# Substitutions in a nanobody against an Spx/MgsR family regulator

The starting design was a nanobody modelled against an Spx/MgsR family transcriptional regulator from Gammaproteobacteria. Nothing was measured experimentally: all structures and binding effects are computational predictions.

Target: MIKLYGIKNCDTVRKARKWLEQKGIEHTFTDYRDEPLSKSELNGWYDAVGDKLLNKRSTTWKQLSDAERSADSKDAIVGLLAQHPTLIKRPVLVKADTVHVGFSDKDYQQFF

Starting nanobody: EVQLVESGGGLVQAGGSLRLSCVASGIEDDDDKLAWYRQPPGNERDWVATIEGKKTYYADSVKGRFTVSRDNAKNTLYLQMNSLEPEDTATYYCWDDDREIWGQGTLVTVSS

Numbering is sequential along each chain and follows no antibody scheme. The binder's CDR3 lay across the target's loops and the start of a helix, with D97 hydrogen-bonded to target S58, T59 and T86, and D98 and E100 forming salt bridges with target R33 and R90, respectively. CDR1 reached target N9 and T60, while framework and CDR2 side chains covered target T59, K62 and Q63.

Each candidate was compared with its parent, the best design up to that point.

## D97H

D97H made a far poorer predicted binder. The CDR3 aspartate had hydrogen-bonded to target S58, T59 and T86, and to the T59 backbone. With histidine, the nanobody could not be placed reliably, perhaps because a mostly neutral ring substitutes badly for a carboxylate.

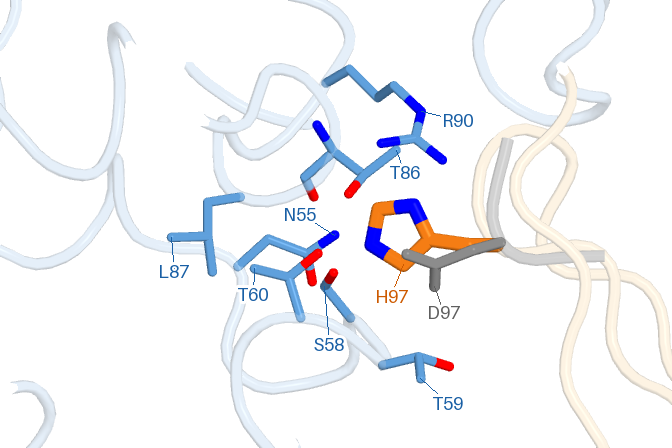
D97H laid onto the parent's pose near target S58, T59 and T86, with the old side chain gray, the new one orange and target residues blue. These views use one predicted model apiece and draw its polar contacts as dashes; the description keeps to bonds found in a majority of the models.

## D97Y

With D97Y, predicted binding was much weaker. No trustworthy binding geometry emerged. Tyrosine can hydrogen-bond, but its neutral hydroxyl on a bulky ring probably could not reproduce the aspartate's network.

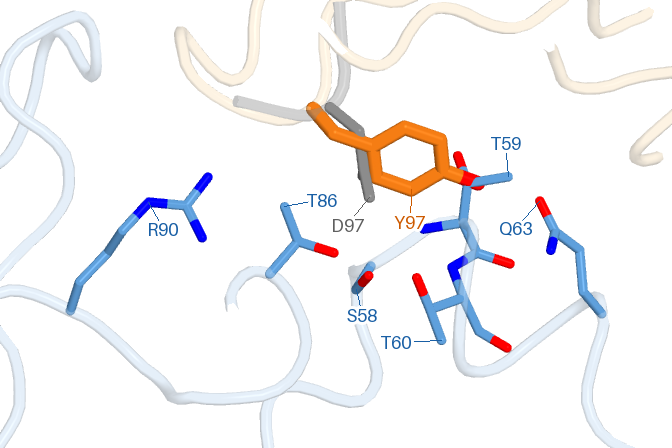
D97Y laid onto the parent's pose near target S58, T59 and T86.

## D98F

D98F ranked higher and became the parent. This CDR3 position traded its salt bridge with target R33 for packing against I7, R33 and T86, keeping its backbone hydrogen bond to R90. Elsewhere, binder D31 replaced D32 in bonding to target N9, E52 lost its salt bridge to target R33, and D97 lost its bond to target T86. Covering the nonpolar parts of the target's side chains apparently outweighed these losses.

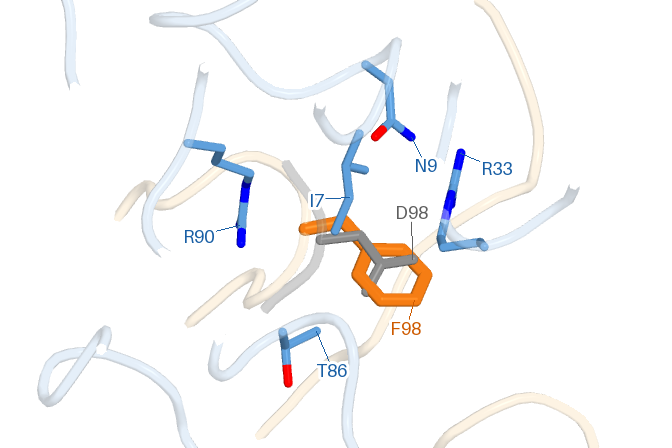
D98F with target I7, R33, T86 and R90.

## D97T

D97T was predicted to be severely damaging. The aspartate's bonds to target S58 and T59 gave way to an uncertain placement. Since threonine is small, bulk alone seemed unable to explain the failures here; the missing carboxylate was a likelier common cause.

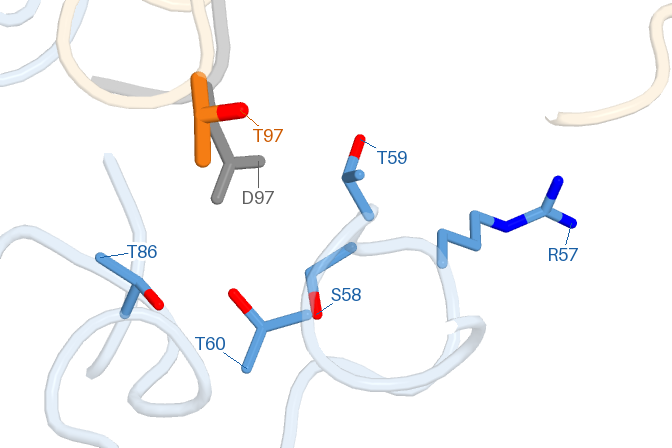
D97T with target S58, T59 and T60.

## D29M+D31G+R99M+E100R

D29M+D31G+R99M+E100R ranked far lower, and its orientation on the target was unresolved. In the parent, binder D29, D31 and R99 had lain by target N9, and E100 had bonded to target N55 and R90. Facing R90 with another arginine may have caused repulsion, but no substitution was tested separately.

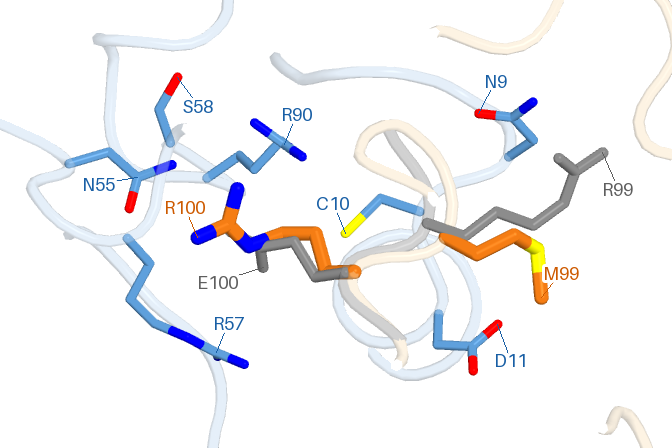
R99M+E100R laid onto the parent's pose near target N9, N55 and R90.

## D97Y on the F98 parent

The modelled interaction again became much weaker with D97Y, and no dependable complex formed. The neighbouring phenylalanine evidently did not compensate for removing the acid that bonded to target S58 and T59.

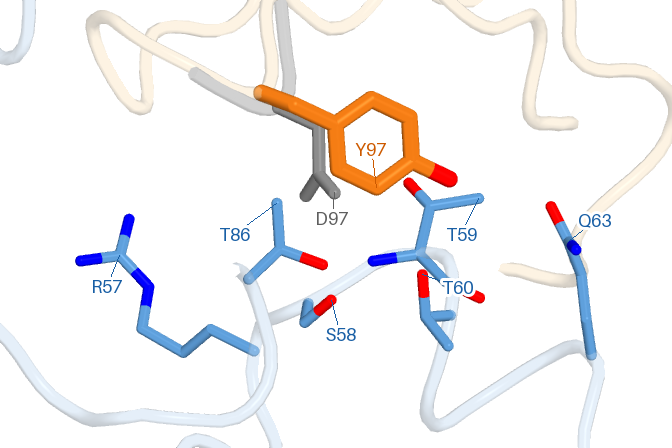
D97Y laid onto the parent's pose near target S58, T59 and T60.

## E28G+D97Q+F98Q+E100H

E28G+D97Q+F98Q+E100H was a much poorer predicted binder, with no reliable placement. Binder E28 had made no lasting contact, but the CDR3 substitutions removed the acid at target T59, the ring against target I7 and the salt-bridge partner of target R90. Their individual costs could not be separated.

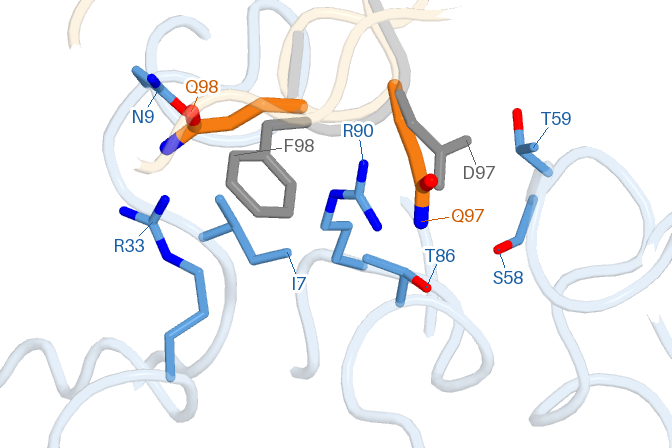
D97Q+F98Q laid onto the parent's pose near target I7, R33, T59 and R90.

## D31K+T50Y+D97N+F98L

Predicted binding fell sharply with D31K+T50Y+D97N+F98L, and the model could not settle on a complex. Asparagine kept the shape of binder D97 without its charge, leucine replaced the ring at 98, and tyrosine added bulk where T50 had met target T59 and Q63. Any of these could have contributed.

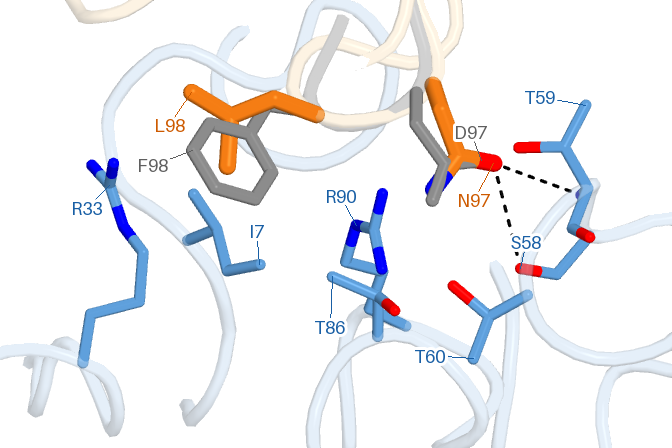
D97N+F98L with target I7, R33, S58 and T59.

## D29L

D29L ranked lower. The CDR1 aspartate had only grazed target N9; leucine made no persistent contact, and binder D31 lost its backbone bond to N9. The aspartate may have helped position the loop.

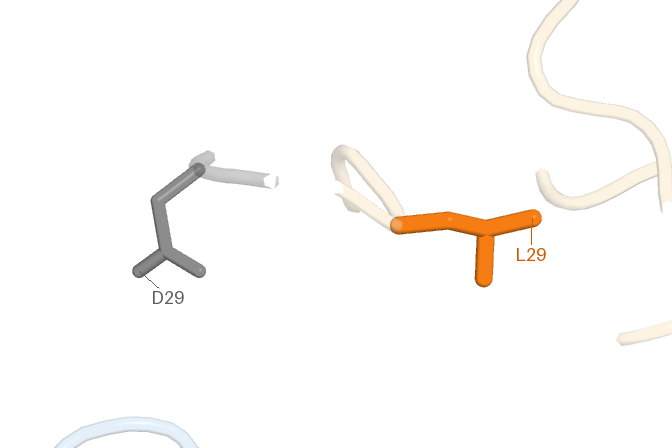
D29L, with the parent laid onto the new pose and no target residue close enough to draw.

## D97E

D97E was predicted to be advantageous and was carried forward. Glutamate gave up the hydrogen bond to target S58, but bonded to the side chains and backbones of T59 and T60 and lay against T86. Binder E100 gained a bond to target T12, while D31 lost its bond to target N9.

Target T59 and T60 begin a helix, where exposed backbone NH groups generally welcome negative charge. The longer acid plausibly reached them better.

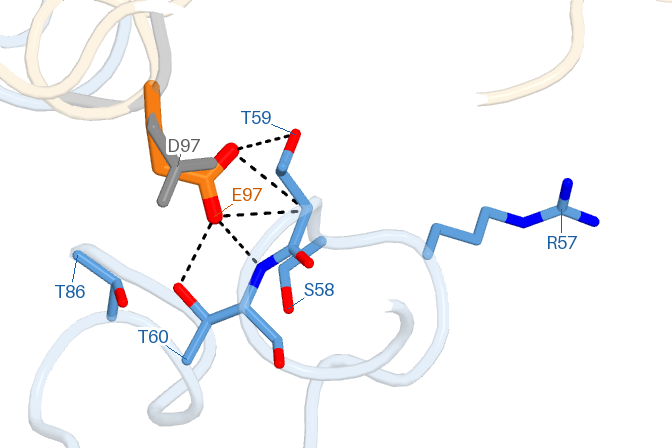
D97E with target S58, T59, T60 and T86.

## D31N+A35M+E97D+F98I

D31N+A35M+E97D+F98I ranked far below the parent and yielded no convincing complex. Binder D31 and A35 had been marginal contacts. Since aspartate at 97 had worked earlier, shortening the acid seemed an incomplete explanation; losing the ring at 98 or crowding target T59 with methionine may also have mattered.

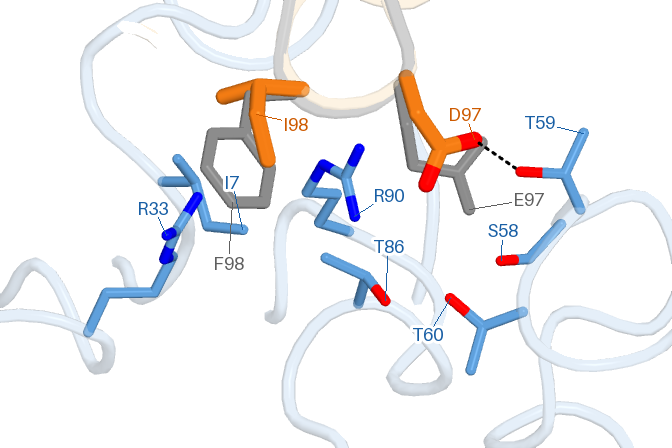
E97D+F98I with target I7, R33, T59 and T60.

## D31K

D31K was predicted to be tolerated, ranking about level, and the parent was retained. The CDR1 aspartate had brushed target N9 and R33, and lysine brushed only R33. Such slight contact probably explained why reversing the charge mattered so little.

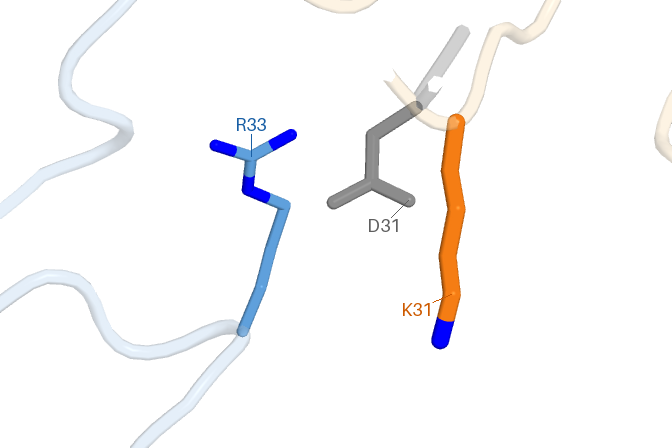
D31K with target R33.

## F98N

With F98N, the modelled interaction got weaker. Asparagine still touched target I7 and kept the backbone bond to R90, but no longer covered R33 or T86. Binder E100 also lost its bond to target T12. A small polar group seemed to leave this patch underfilled.

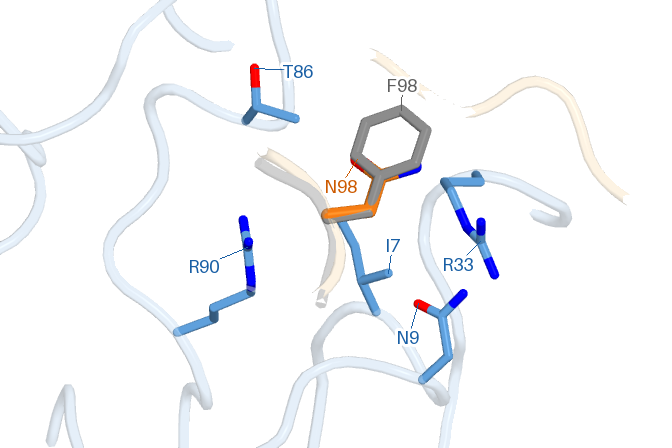
F98N with target I7, R33, T86 and R90.

## E28M+D29P+K33R+Y57P

E28M+D29P+K33R+Y57P was a poorer predicted binder. Binder R33 kept the lysine's bond to target T60 and added contacts with Q63 and T86, while binder D31 and D32 gained bonds to target N9. However, P29 lost the aspartate's bond to N9, P57 scarcely reached target Q63, and binder W47 and T50 lost packing against the target helix. The new hydrogen bonds apparently did not repay those losses.

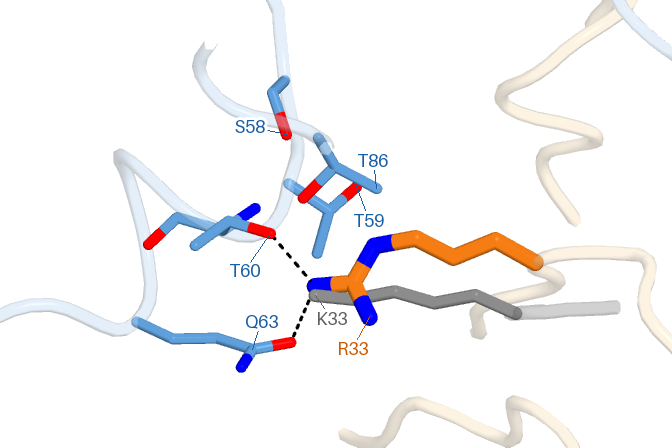
K33R with target T60, Q63 and T86.

## G53D

Predicted binding was stronger with G53D, which became the parent. Neither residue at this CDR2 position made lasting target contact, although binder K33 gained a hydrogen bond to target Q63. An effect on loop shape was possible, but direct contacts did not explain the gain.

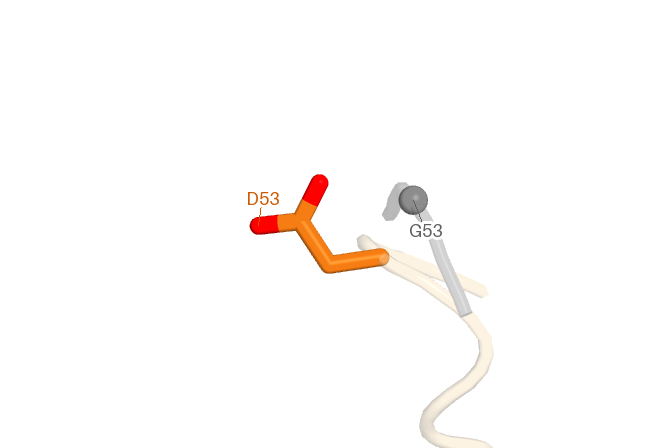
G53D, with no target residue close enough to draw.

## E52Y

E52Y was predicted to be highly damaging. The CDR2 glutamate had just reached target Q63, and tyrosine found no stable contact. Binder K33 lost its bond to Q63, and T50 its packing against target T59, suggesting that the ring disturbed its neighbours in this parent.

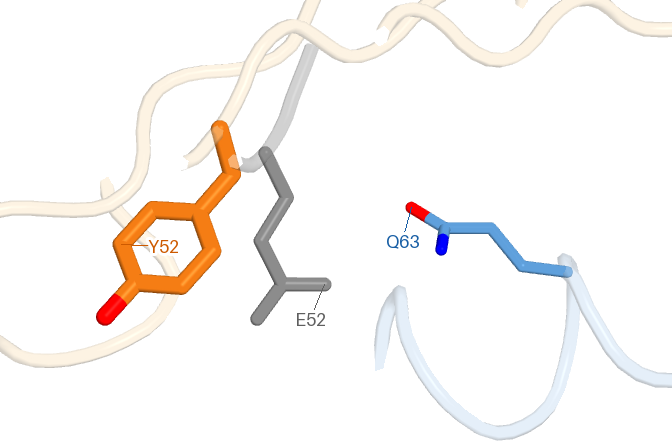
E52Y with target Q63.

## F98Q

F98Q ranked much lower. Glutamine kept contact with target I7 and hydrogen-bonded to R33, but lost the ring's packing against R33 and T86. Binder K33 also lost its bond to target Q63. As with aspartate and asparagine, a polar group seemed to suit this site less than a ring.

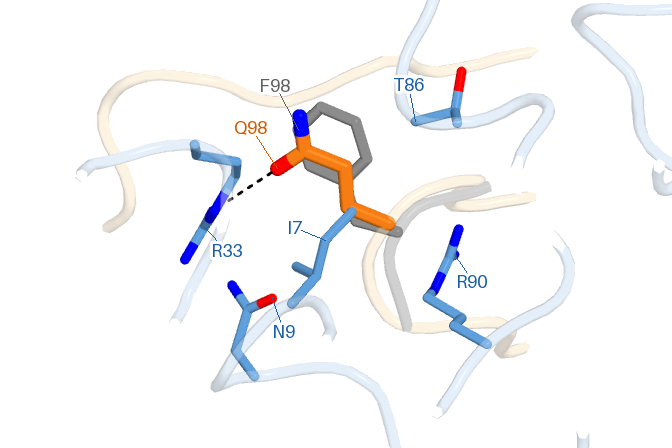
F98Q with target I7, R33, T86 and R90.

## K33L+L34I+E52Y+R99K

K33L+L34I+E52Y+R99K was a better predicted binder and became the parent. Binder L33 exchanged hydrogen bonds to target T60 and Q63 for packing against T59 and T86, and Y52 now rested on T86 too. Binder I34, like the leucine before it, stayed off the target. Binder K99 bonded to the backbone of target N9, where arginine had packed against N9 and made a backbone bond to D11, though it sat near the like-charged R14.

Binder D29 gained a salt bridge to target R14 and D32 a bond to target N9, while E97 lost its bonds to target T60. Tyrosine at 52 had been damaging alone, so leucine at 33 may have made room for it, but no substitution could be credited individually.

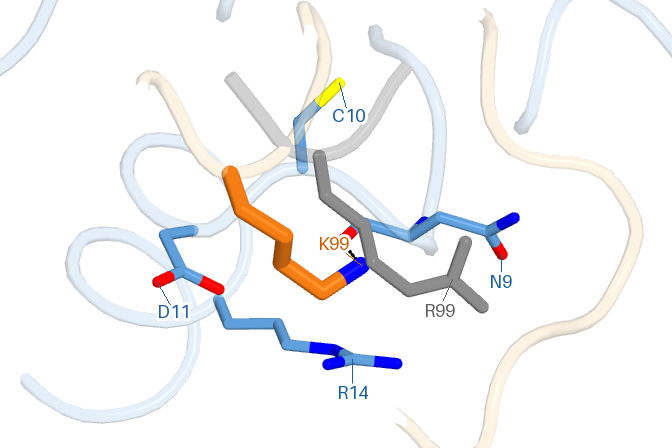
R99K with target N9, C10, D11 and R14.

## D31Y+L33V+T50S+Y52D

The modelled interaction became far weaker with D31Y+L33V+T50S+Y52D. Binder Y31 lost the aspartate's salt bridge to target R33 and its bond to N9. The smaller V33 and D52 gave up close packing around target T86, and S50 kept only its hydrogen bond to target Q63. Binder D29 also lost its salt bridge to target R14. Reduced coverage and lost charge pairs probably both contributed.

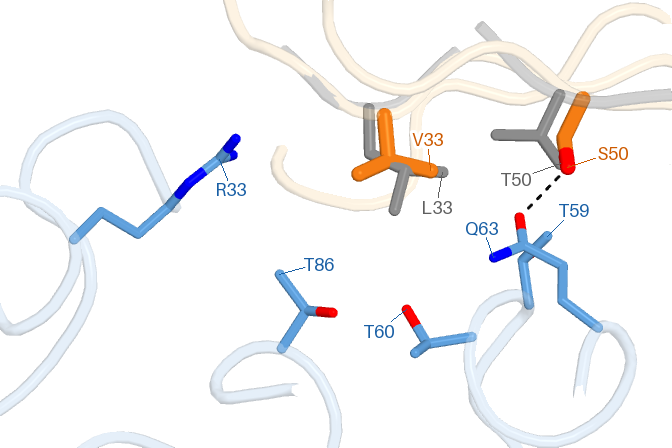
T50S+L33V with target T59, Q63 and T86.

## The resulting design

The best design carried K33L+L34I+E52Y+G53D+D97E+D98F+R99K. It ranked far higher than the start, with a confidently predicted interface.

Its sequence: EVQLVESGGGLVQAGGSLRLSCVASGIEDDDDLIAWYRQPPGNERDWVATIYDKKTYYADSVKGRFTVSRDNAKNTLYLQMNSLEPEDTATYYCWDEFKEIWGQGTLVTVSS

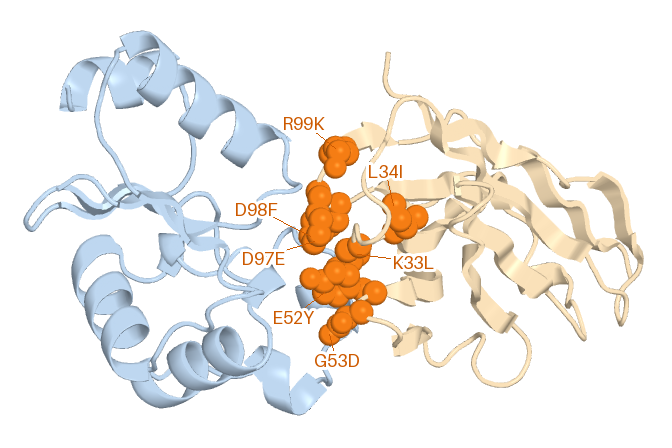
The whole complex, with the target pale blue, the binder pale orange and side chains that differ from the start as orange spheres.

## What this target wants from a binder

The predictions favored an acid at binder position 97, preferably glutamate, facing the helix start at target T59. Beside it, they favored phenylalanine at 98, which ended up against target I7, N9, C10, T86 and R90.

Around this pair, the best model used binder L33 and Y52 to cover target T86, a pairing supported only as part of a combined change. Binder Y37 and W95 hydrogen-bonded to target T59, while W47, T50 and Y57 covered the K62 and Q63 stretch of the target helix. The CDR1 acids D29, D31 and D32 met target N9, R14 and R33, and binder K99 bonded to the N9 backbone. Aspartate at binder position 53 was favored despite making no lasting contact.

The predictions argued against non-acidic residues at 97, polar replacements at 98, leucine at 29, and tyrosine at 52 on its own. They also disfavored combinations that thinned the packing around target Q63 and T86, even when new hydrogen bonds appeared.